Engineer: What surface of the target does the binder cover?

Analyst: A mostly helical patch, edged by loops, on a DUF6980 domain-containing protein. It mixes acidic side chains with aromatic and other hydrophobic ones. The structures and the effects on binding are all computational calls, and none is measured.

Engineer: Here is the target sequence: MNCEQFKRSYNKFDGAANVIHWKDIETPEYASYSDHMQDCHACRDWFQTEQVKDWKIDASAYPCIHMAYHANYRCASHQDAWECPSSLIVYVDQYDEYGIPIRDGGTSYWKIDCCPWCGNALPQSKRELWLQKLRALGHDPMNHYDKIPAEYKSAKWYKDNHFPDLRLV

And the starting design, a 64-residue minibinder: MSREEIKRALQKRLNREKMKYDKLVKLPKQNGDKQPEQERKEHLELIERTEELIEELIKELAAV

In silico complex, binder last:
Amino acid sequence: MNCEQFKRSYNKFDGAANVIHWKDIETPEYASYSDHMQDCHACRDWFQTEQVKDWKIDASAYPCIHMAYHANYRCASHQDAWECPSSLIVYVDQYDEYGIPIRDGGTSYWKIDCCPWCGNALPQSKRELWLQKLRALGHDPMNHYDKIPAEYKSAKWYKDNHFPDLRLV
Amino acid sequence: MSREEIKRALQKRLNREKMKYDKLVKLPKQNGDKQPEQERKEHLELIERTEELIEELIKELAAV
Repeated sequence: MNCEQFKRSYNKFDGAANVIHWKDIETPEYASYSDHMQDCHACRDWFQTEQVKDWKIDASAYPCIHMAYHANYRCASHQDAWECPSSLIVYVDQYDEYGIPIRDGGTSYWKIDCCPWCGNALPQSKRELWLQKLRALGHDPMNHYDKIPAEYKSAKWYKDNHFPDLRLV
Repeated sequence: MSREEIKRALQKRLNREKMKYDKLVKLPKQNGDKQPEQERKEHLELIERTEELIEELIKELAAV
């Protein structure tokens, strides 16, 4: 299967408007389509771009298409990336960092600094800034996480800057 | 075939079966249609066989 044939087969197998019969998955065409996606990096990136578009996710909000795709991927049975065994990447919006999940039944992960597929730099973690700001507000998040302001449990503390006080020179 | 080439071939086959499994379970179950019970049974059997093959391939890959 060449790259042009792959893109046509995509419309059949994974296109947003297409309805296929389960018997179509047991065909030489699907096997060739699957093999090409594994063998051709350009077509795999194209596939991920089309999937992210179909999910209505803004790929420009991500460091690269691989993070846009893998951080938002969910299998048929799970809506939570921590519960989905097929999710390869987690995005931890609280600290603006990406990780590889450790499948220990919790939310453990290894933070990564570069995309393992394209090498693009990922955001520098805001974890130290998060800790500094909470301590400046008089909180002890390492010992009393349940008592920190709710905005610090998501991206809100660095994205929802409630009009910084410009009187601070 | 080298040990590394065998591992790559098994991994590629395993990835194909995982993609097939994911696609098979995501296909909409047709509620209220007149789909023959035998066809629905065959679909569920294929899902089951695919899952069994995935488990077999994981064991083979670990043994290389």

How do they fit together?

Analyst: The binder's first helix runs past target D35, Q38, M37 and I25, reaching D14 and the loop around A76. Its connecting loop and second helix gather around target H21 and W22.

Engineer: The first trial is K26E+Q30E+H43N. What happens to binding?

Analyst: Predicted binding decreases. Binder K26, at the end of the first helix, rests against target C75 and A76, and glutamate loses that hold. Position 30 in the binder's loop has no lasting contact either way, and N43 still meets target W22. The lost packing may matter, but these replacements can't be judged separately.

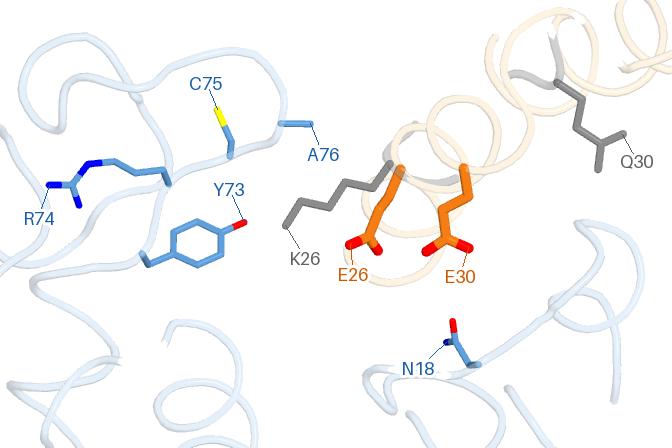
K26E and Q30E near target Y73, C75 and A76, with old side chains gray, new ones orange and target residues blue. Dashes in these pictures mark polar contacts in a single prediction; the text goes by what most predictions agree on, which may be fewer bonds.

Engineer: Is the E42M variant stronger or weaker than the best design so far?

Analyst: Neither, it is predicted to be about on par. Methionine lies against target W22 from the second helix, as glutamate does. Binder E39 gains a hydrogen bond to W22 and a salt bridge to target K23, without evident benefit. The starting design stays.

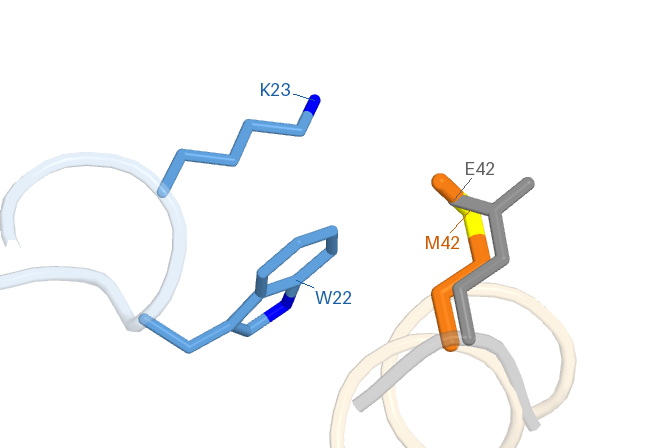
E42M beside target W22 and K23.

Engineer: Could K20F+K26N+L27P boost affinity?

Analyst: No, it is expected to reduce it. Binder F20 extends its contact from target I25 to E26 and Y30, but N26 lets go of C75, and P27 gives up the leucine's packing on target I20 and W22. Proline also restricts the loop's backbone. Those losses plausibly outweigh the added aromatic contact.

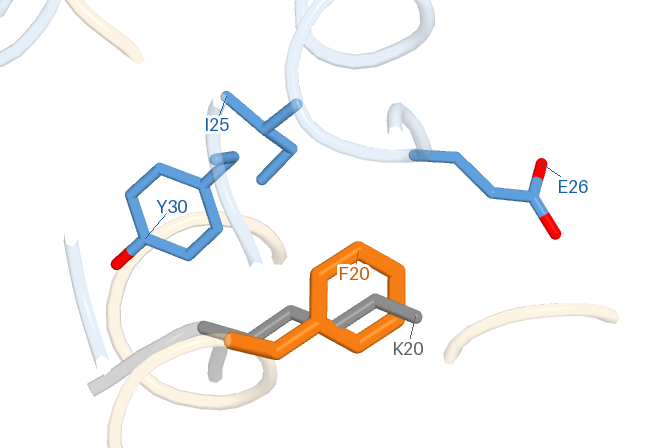
K20F with target I25, E26 and Y30.

Engineer: Suppose we introduce M19H+D22R+E39L. What follows?

Analyst: Predicted binding falls sharply. Binder M19, in the first helix, nestles against target S34 and M37, whereas histidine offers only a hydrogen bond to S34. Binder R22 loses the aspartate's hydrogen bond to target Y73, and L39 cannot replace the glutamate's bond to H21. Both helices lose contacts, so the blame may be shared.

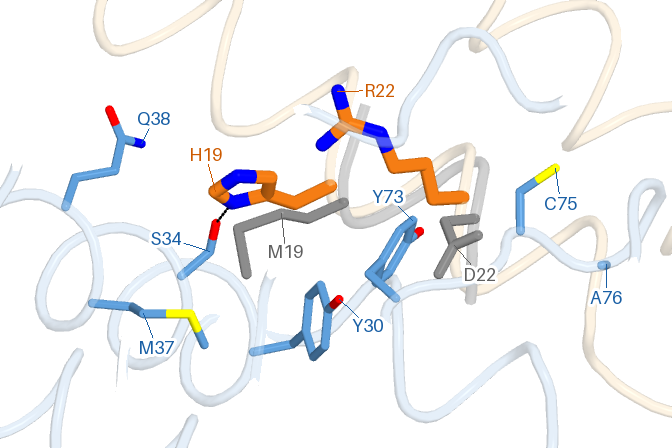
M19H and D22R with target S34, M37, Y73 and nearby residues.

Engineer: Is K12Q+M19Q+H43M stronger or weaker?

Analyst: Much weaker, by prediction. Binder K12 pairs its charge with target D39 and lies against D35, while neutral glutamine only grazes them. Binder Q19 keeps S34 but loses M37, and M43 still touches W22. I suspect the missing charge and hydrophobic packing, though neither is isolated.

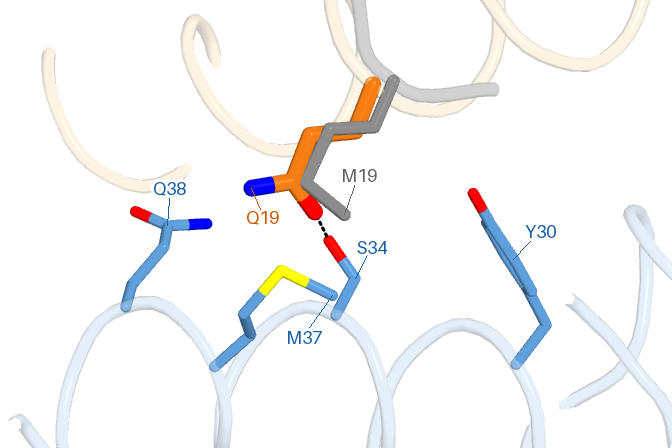
M19Q with target Y30, S34, M37 and Q38.

Engineer: Could Q11E+K20N+E42Q improve binding?

Analyst: No, the modelled binding is weaker. Binder Q11 only brushes target Q38, and glutamate has no persistent contact. N20 and Q42 keep their partners, target I25 and W22. Elsewhere, binder N15 loses packing on Q38, and M19 loosens from Y30 and S34. Making the first helix more negative may suit this acidic surface poorly.

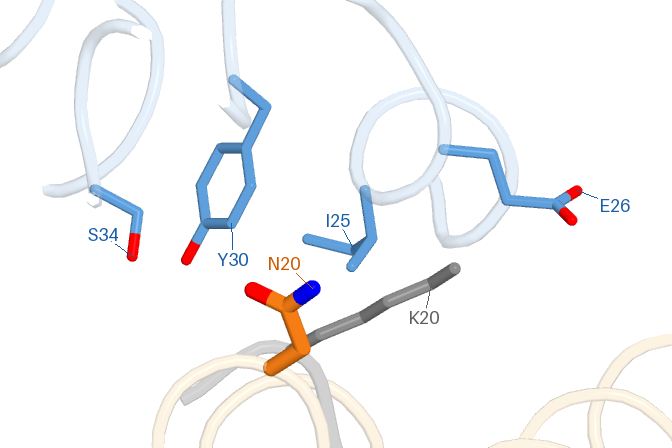
K20N with target I25, E26, Y30 and S34.

Engineer: What happens with R16K alone?

Analyst: Predicted binding stays put. Lysine preserves the arginine's salt bridge to target D35, trading contact with A31 for S34 and Q38, while neighboring contacts shuffle. Either positive side chain seems to serve. The starting design remains the best design so far.

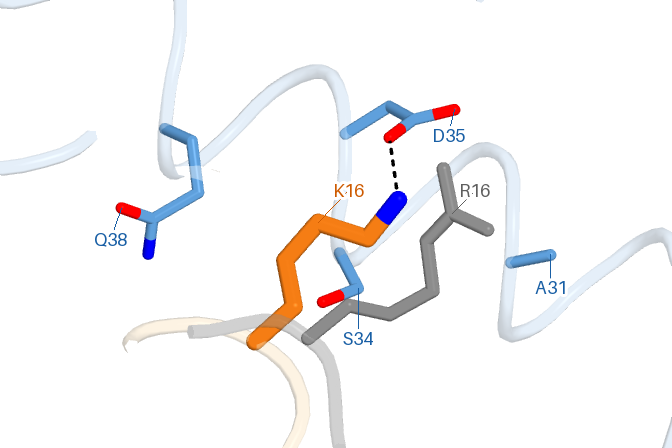
R16K with target A31, S34, D35 and Q38.

Engineer: Is E39D a stronger or weaker binder?

Analyst: Stronger, in the prediction. In the second helix, binder E39 hydrogen-bonds to target H21. Aspartate keeps that bond, adds one to W22 and packs against it. Binder Q30 also settles against H21, and K26 bonds to target Y73. Being one carbon shorter probably places the carboxylate better between the two rings. E39D is carried forward as the best design so far.

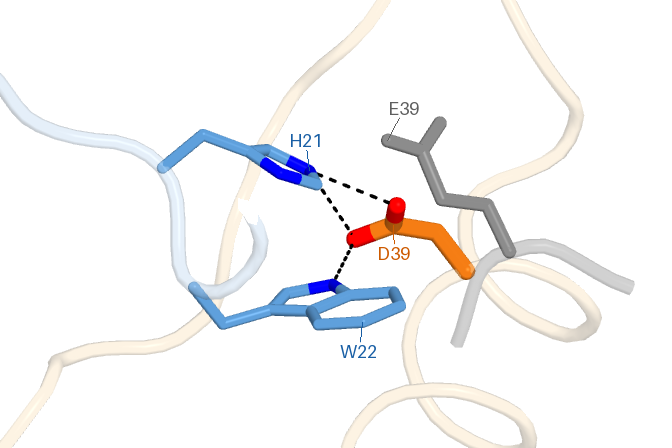
E39D beside target H21 and W22.

Engineer: On that background, could K12E+V25A+K26T boost affinity?

Analyst: No, a large drop is predicted. The variant has no reliable docked position, so I can only reason from the old contacts. K12E puts a negative charge where lysine faces target D35 and D39, which could repel them. Binder V25 only skims target A76, but replacing K26 risks its hold on Y73, C75 and A76.

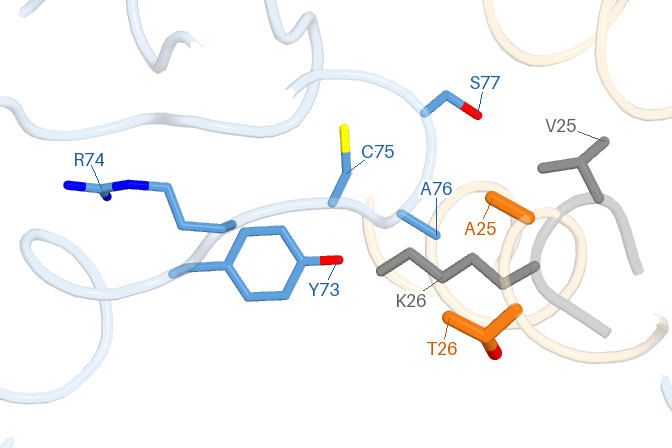
K26T and V25A by the target stretch from Y73 to S77.

Engineer: What does K12E+R16N+M19F do to binding?

Analyst: Predicted binding plunges, and again the placement is uncertain. Binder K12 and R16 supply salt bridges to target D39 and D35, which neither glutamate nor asparagine can make. A rigid phenylalanine may also fit poorly where flexible M19 meets target S34 and M37, but its own effect is unknown.

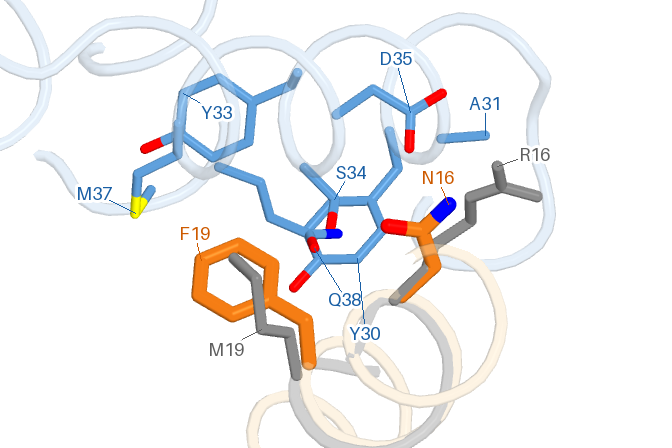
M19F and R16N, with the variant laid onto the earlier design's pose, near target S34, D35 and M37.

Engineer: Is K20L+L24I+D39S stronger or weaker?

Analyst: It is computed to be far weaker, with no dependable binding arrangement. In the best design so far, binder K20 forms a salt bridge with target E26, L24 lies on W22 and I25, and D39 bonds to H21 and W22. Leucine removes the charge, isoleucine branches closer to the backbone, and serine has less reach. Any of these could contribute.

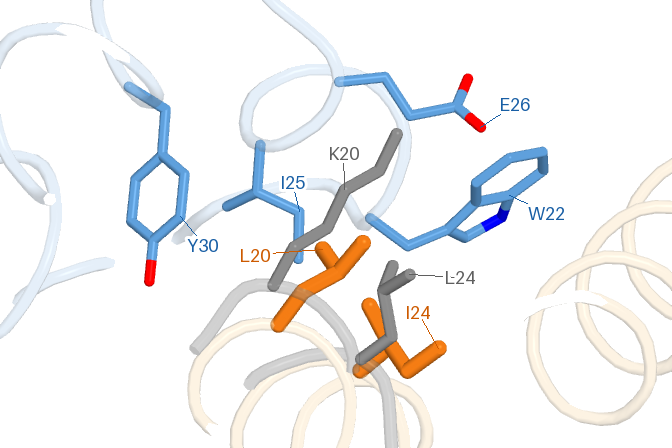
K20L and L24I with target W22, I25, E26 and Y30.

Engineer: Could K26E+L46A+E60A strengthen binding?

Analyst: Yes, it is predicted to. Binder E26 gives up target Y73, C75 and A76 and sits near the like-charged D14, which hardly looks helpful. Binder A46 keeps target W22 but loses target E26, and position 60 stays out of contact. Meanwhile binder M19 gains target Y33, D22 bonds to S86, and L27 reaches I25.

The binder may settle differently, but the contacts don't reveal which replacement helps, and K26E also appears in the first trial's weaker variant. All three are carried forward with E39D as the best design so far.

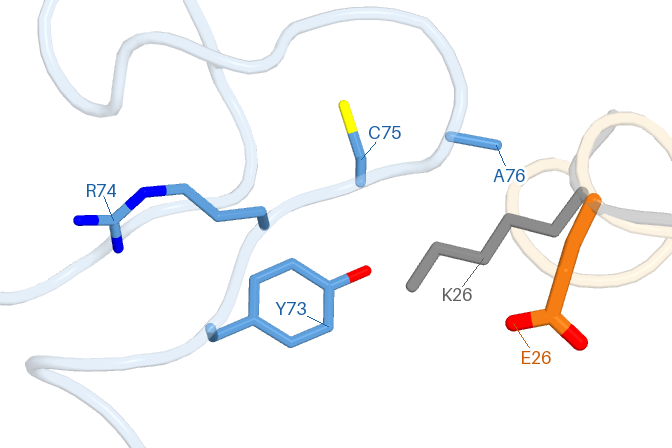
K26E beside target Y73, R74, C75 and A76.

Engineer: Now suppose K23Q+L24Y+V25Y goes in. What happens?

Analyst: Predicted binding decreases greatly, and the binder docks differently. Binder K23 makes a salt bridge with target D14, bonds to the backbone of F13, and lies along I25 and Y30. Beside it, L24 covers target W22 and I25. None of the new side chains holds a contact. Losing the charge while adding bulky rings probably disrupts this closely fitted area.

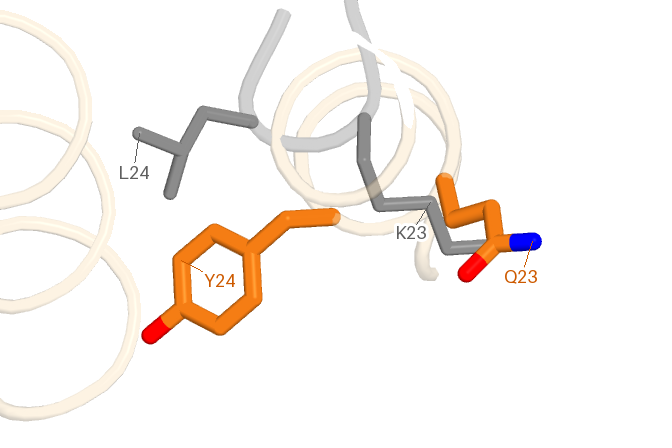
K23Q and L24Y, with the old binder laid onto the new pose and no target residue near enough to draw.

Engineer: Is E42R stronger or weaker?

Analyst: Neither, the prediction is about level. Binder E42 now has a salt bridge with target K23, and arginine swaps it for a nearby like charge, yet still lies against W22. As with methionine, keeping that packing appears to matter more than charge. The replacement isn't kept.

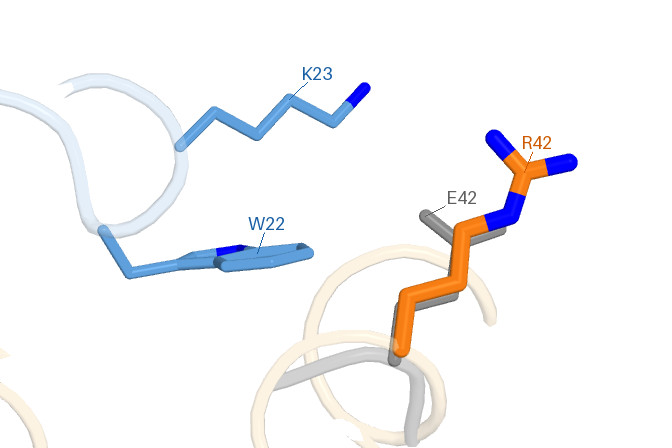
E42R beside target W22 and K23.

Engineer: Could D33N boost affinity?

Analyst: No, binding is expected to stay level. D33, in the binder's loop, just grazes target H21, and asparagine makes no regular contact. There seems little to lose here, and the best design so far stands.

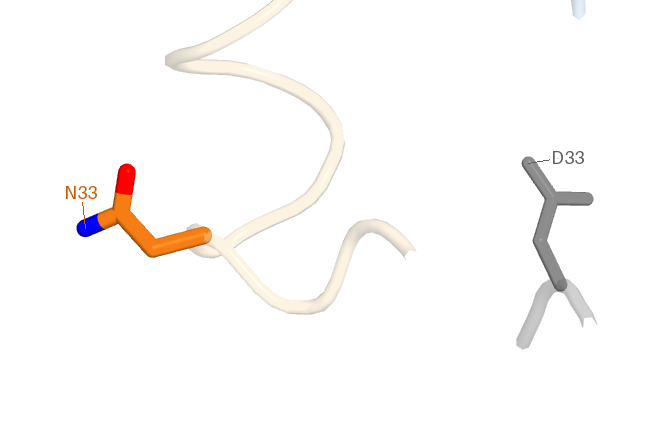
D33N, with the old binder laid onto the new pose and no target residue within drawing range.

Engineer: And what happens with R16N by itself?

Analyst: Predicted binding drops steeply. The salt bridge to target D35 and the packing on A31 disappear, and the binder takes another position, with N16 brushing target R103. Since lysine is tolerated here, a long, positive side chain looks necessary. This replacement might also account for much of the K12E+R16N+M19F result.

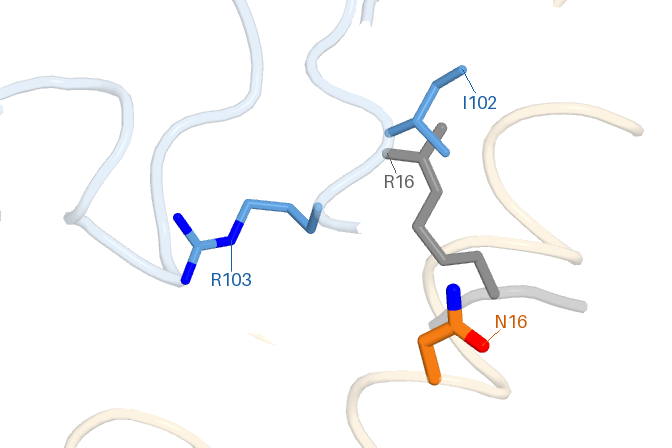
R16N near target I102 and R103, with the old binder laid onto the new pose.

Engineer: That is the last trial. Which design is best overall?

Analyst: The one carrying K26E+E39D+L46A+E60A, which has a confidently modelled interface and is predicted to bind better than the start: MSREEIKRALQKRLNREKMKYDKLVELPKQNGDKQPEQDRKEHLEAIERTEELIEELIKALAAV

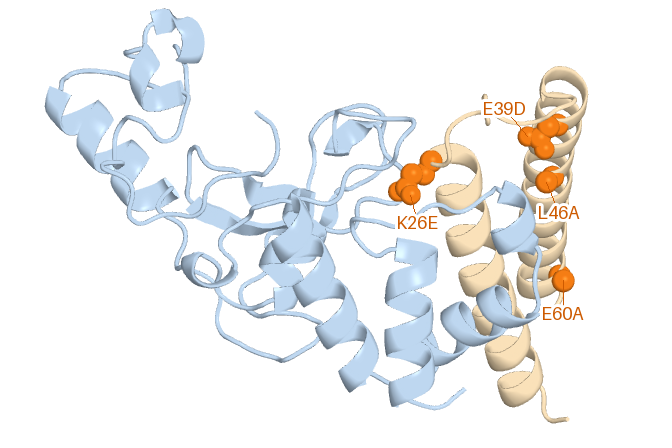
The final complex, with the target pale blue, the binder pale orange and side chains that differ from the start as orange spheres.

Engineer: So what does this target want from a binder?

Analyst: The predictions favor positive side chains along the first helix, with binder K12, R16, K20 and K23 facing target D39, D35, E26 and D14. The evidence is clearest at position 16, where arginine or lysine serves; the others are only replaced in combinations. They also favor hydrophobic packing, with binder M19 against target Y33 and M37, and L24 and L27 over W22 and I25.

On the second helix, aspartate is preferred to glutamate at binder position 39, bonding to target H21 and W22. Position 42 accepts long side chains of differing charge, and loop position 33 tolerates asparagine. Avoid a short neutral residue at 16, and be wary of acid at 12, polar replacements at 19, proline at 27, or bulky rings at 24 and 25, all of which appear in variants predicted to bind more weakly.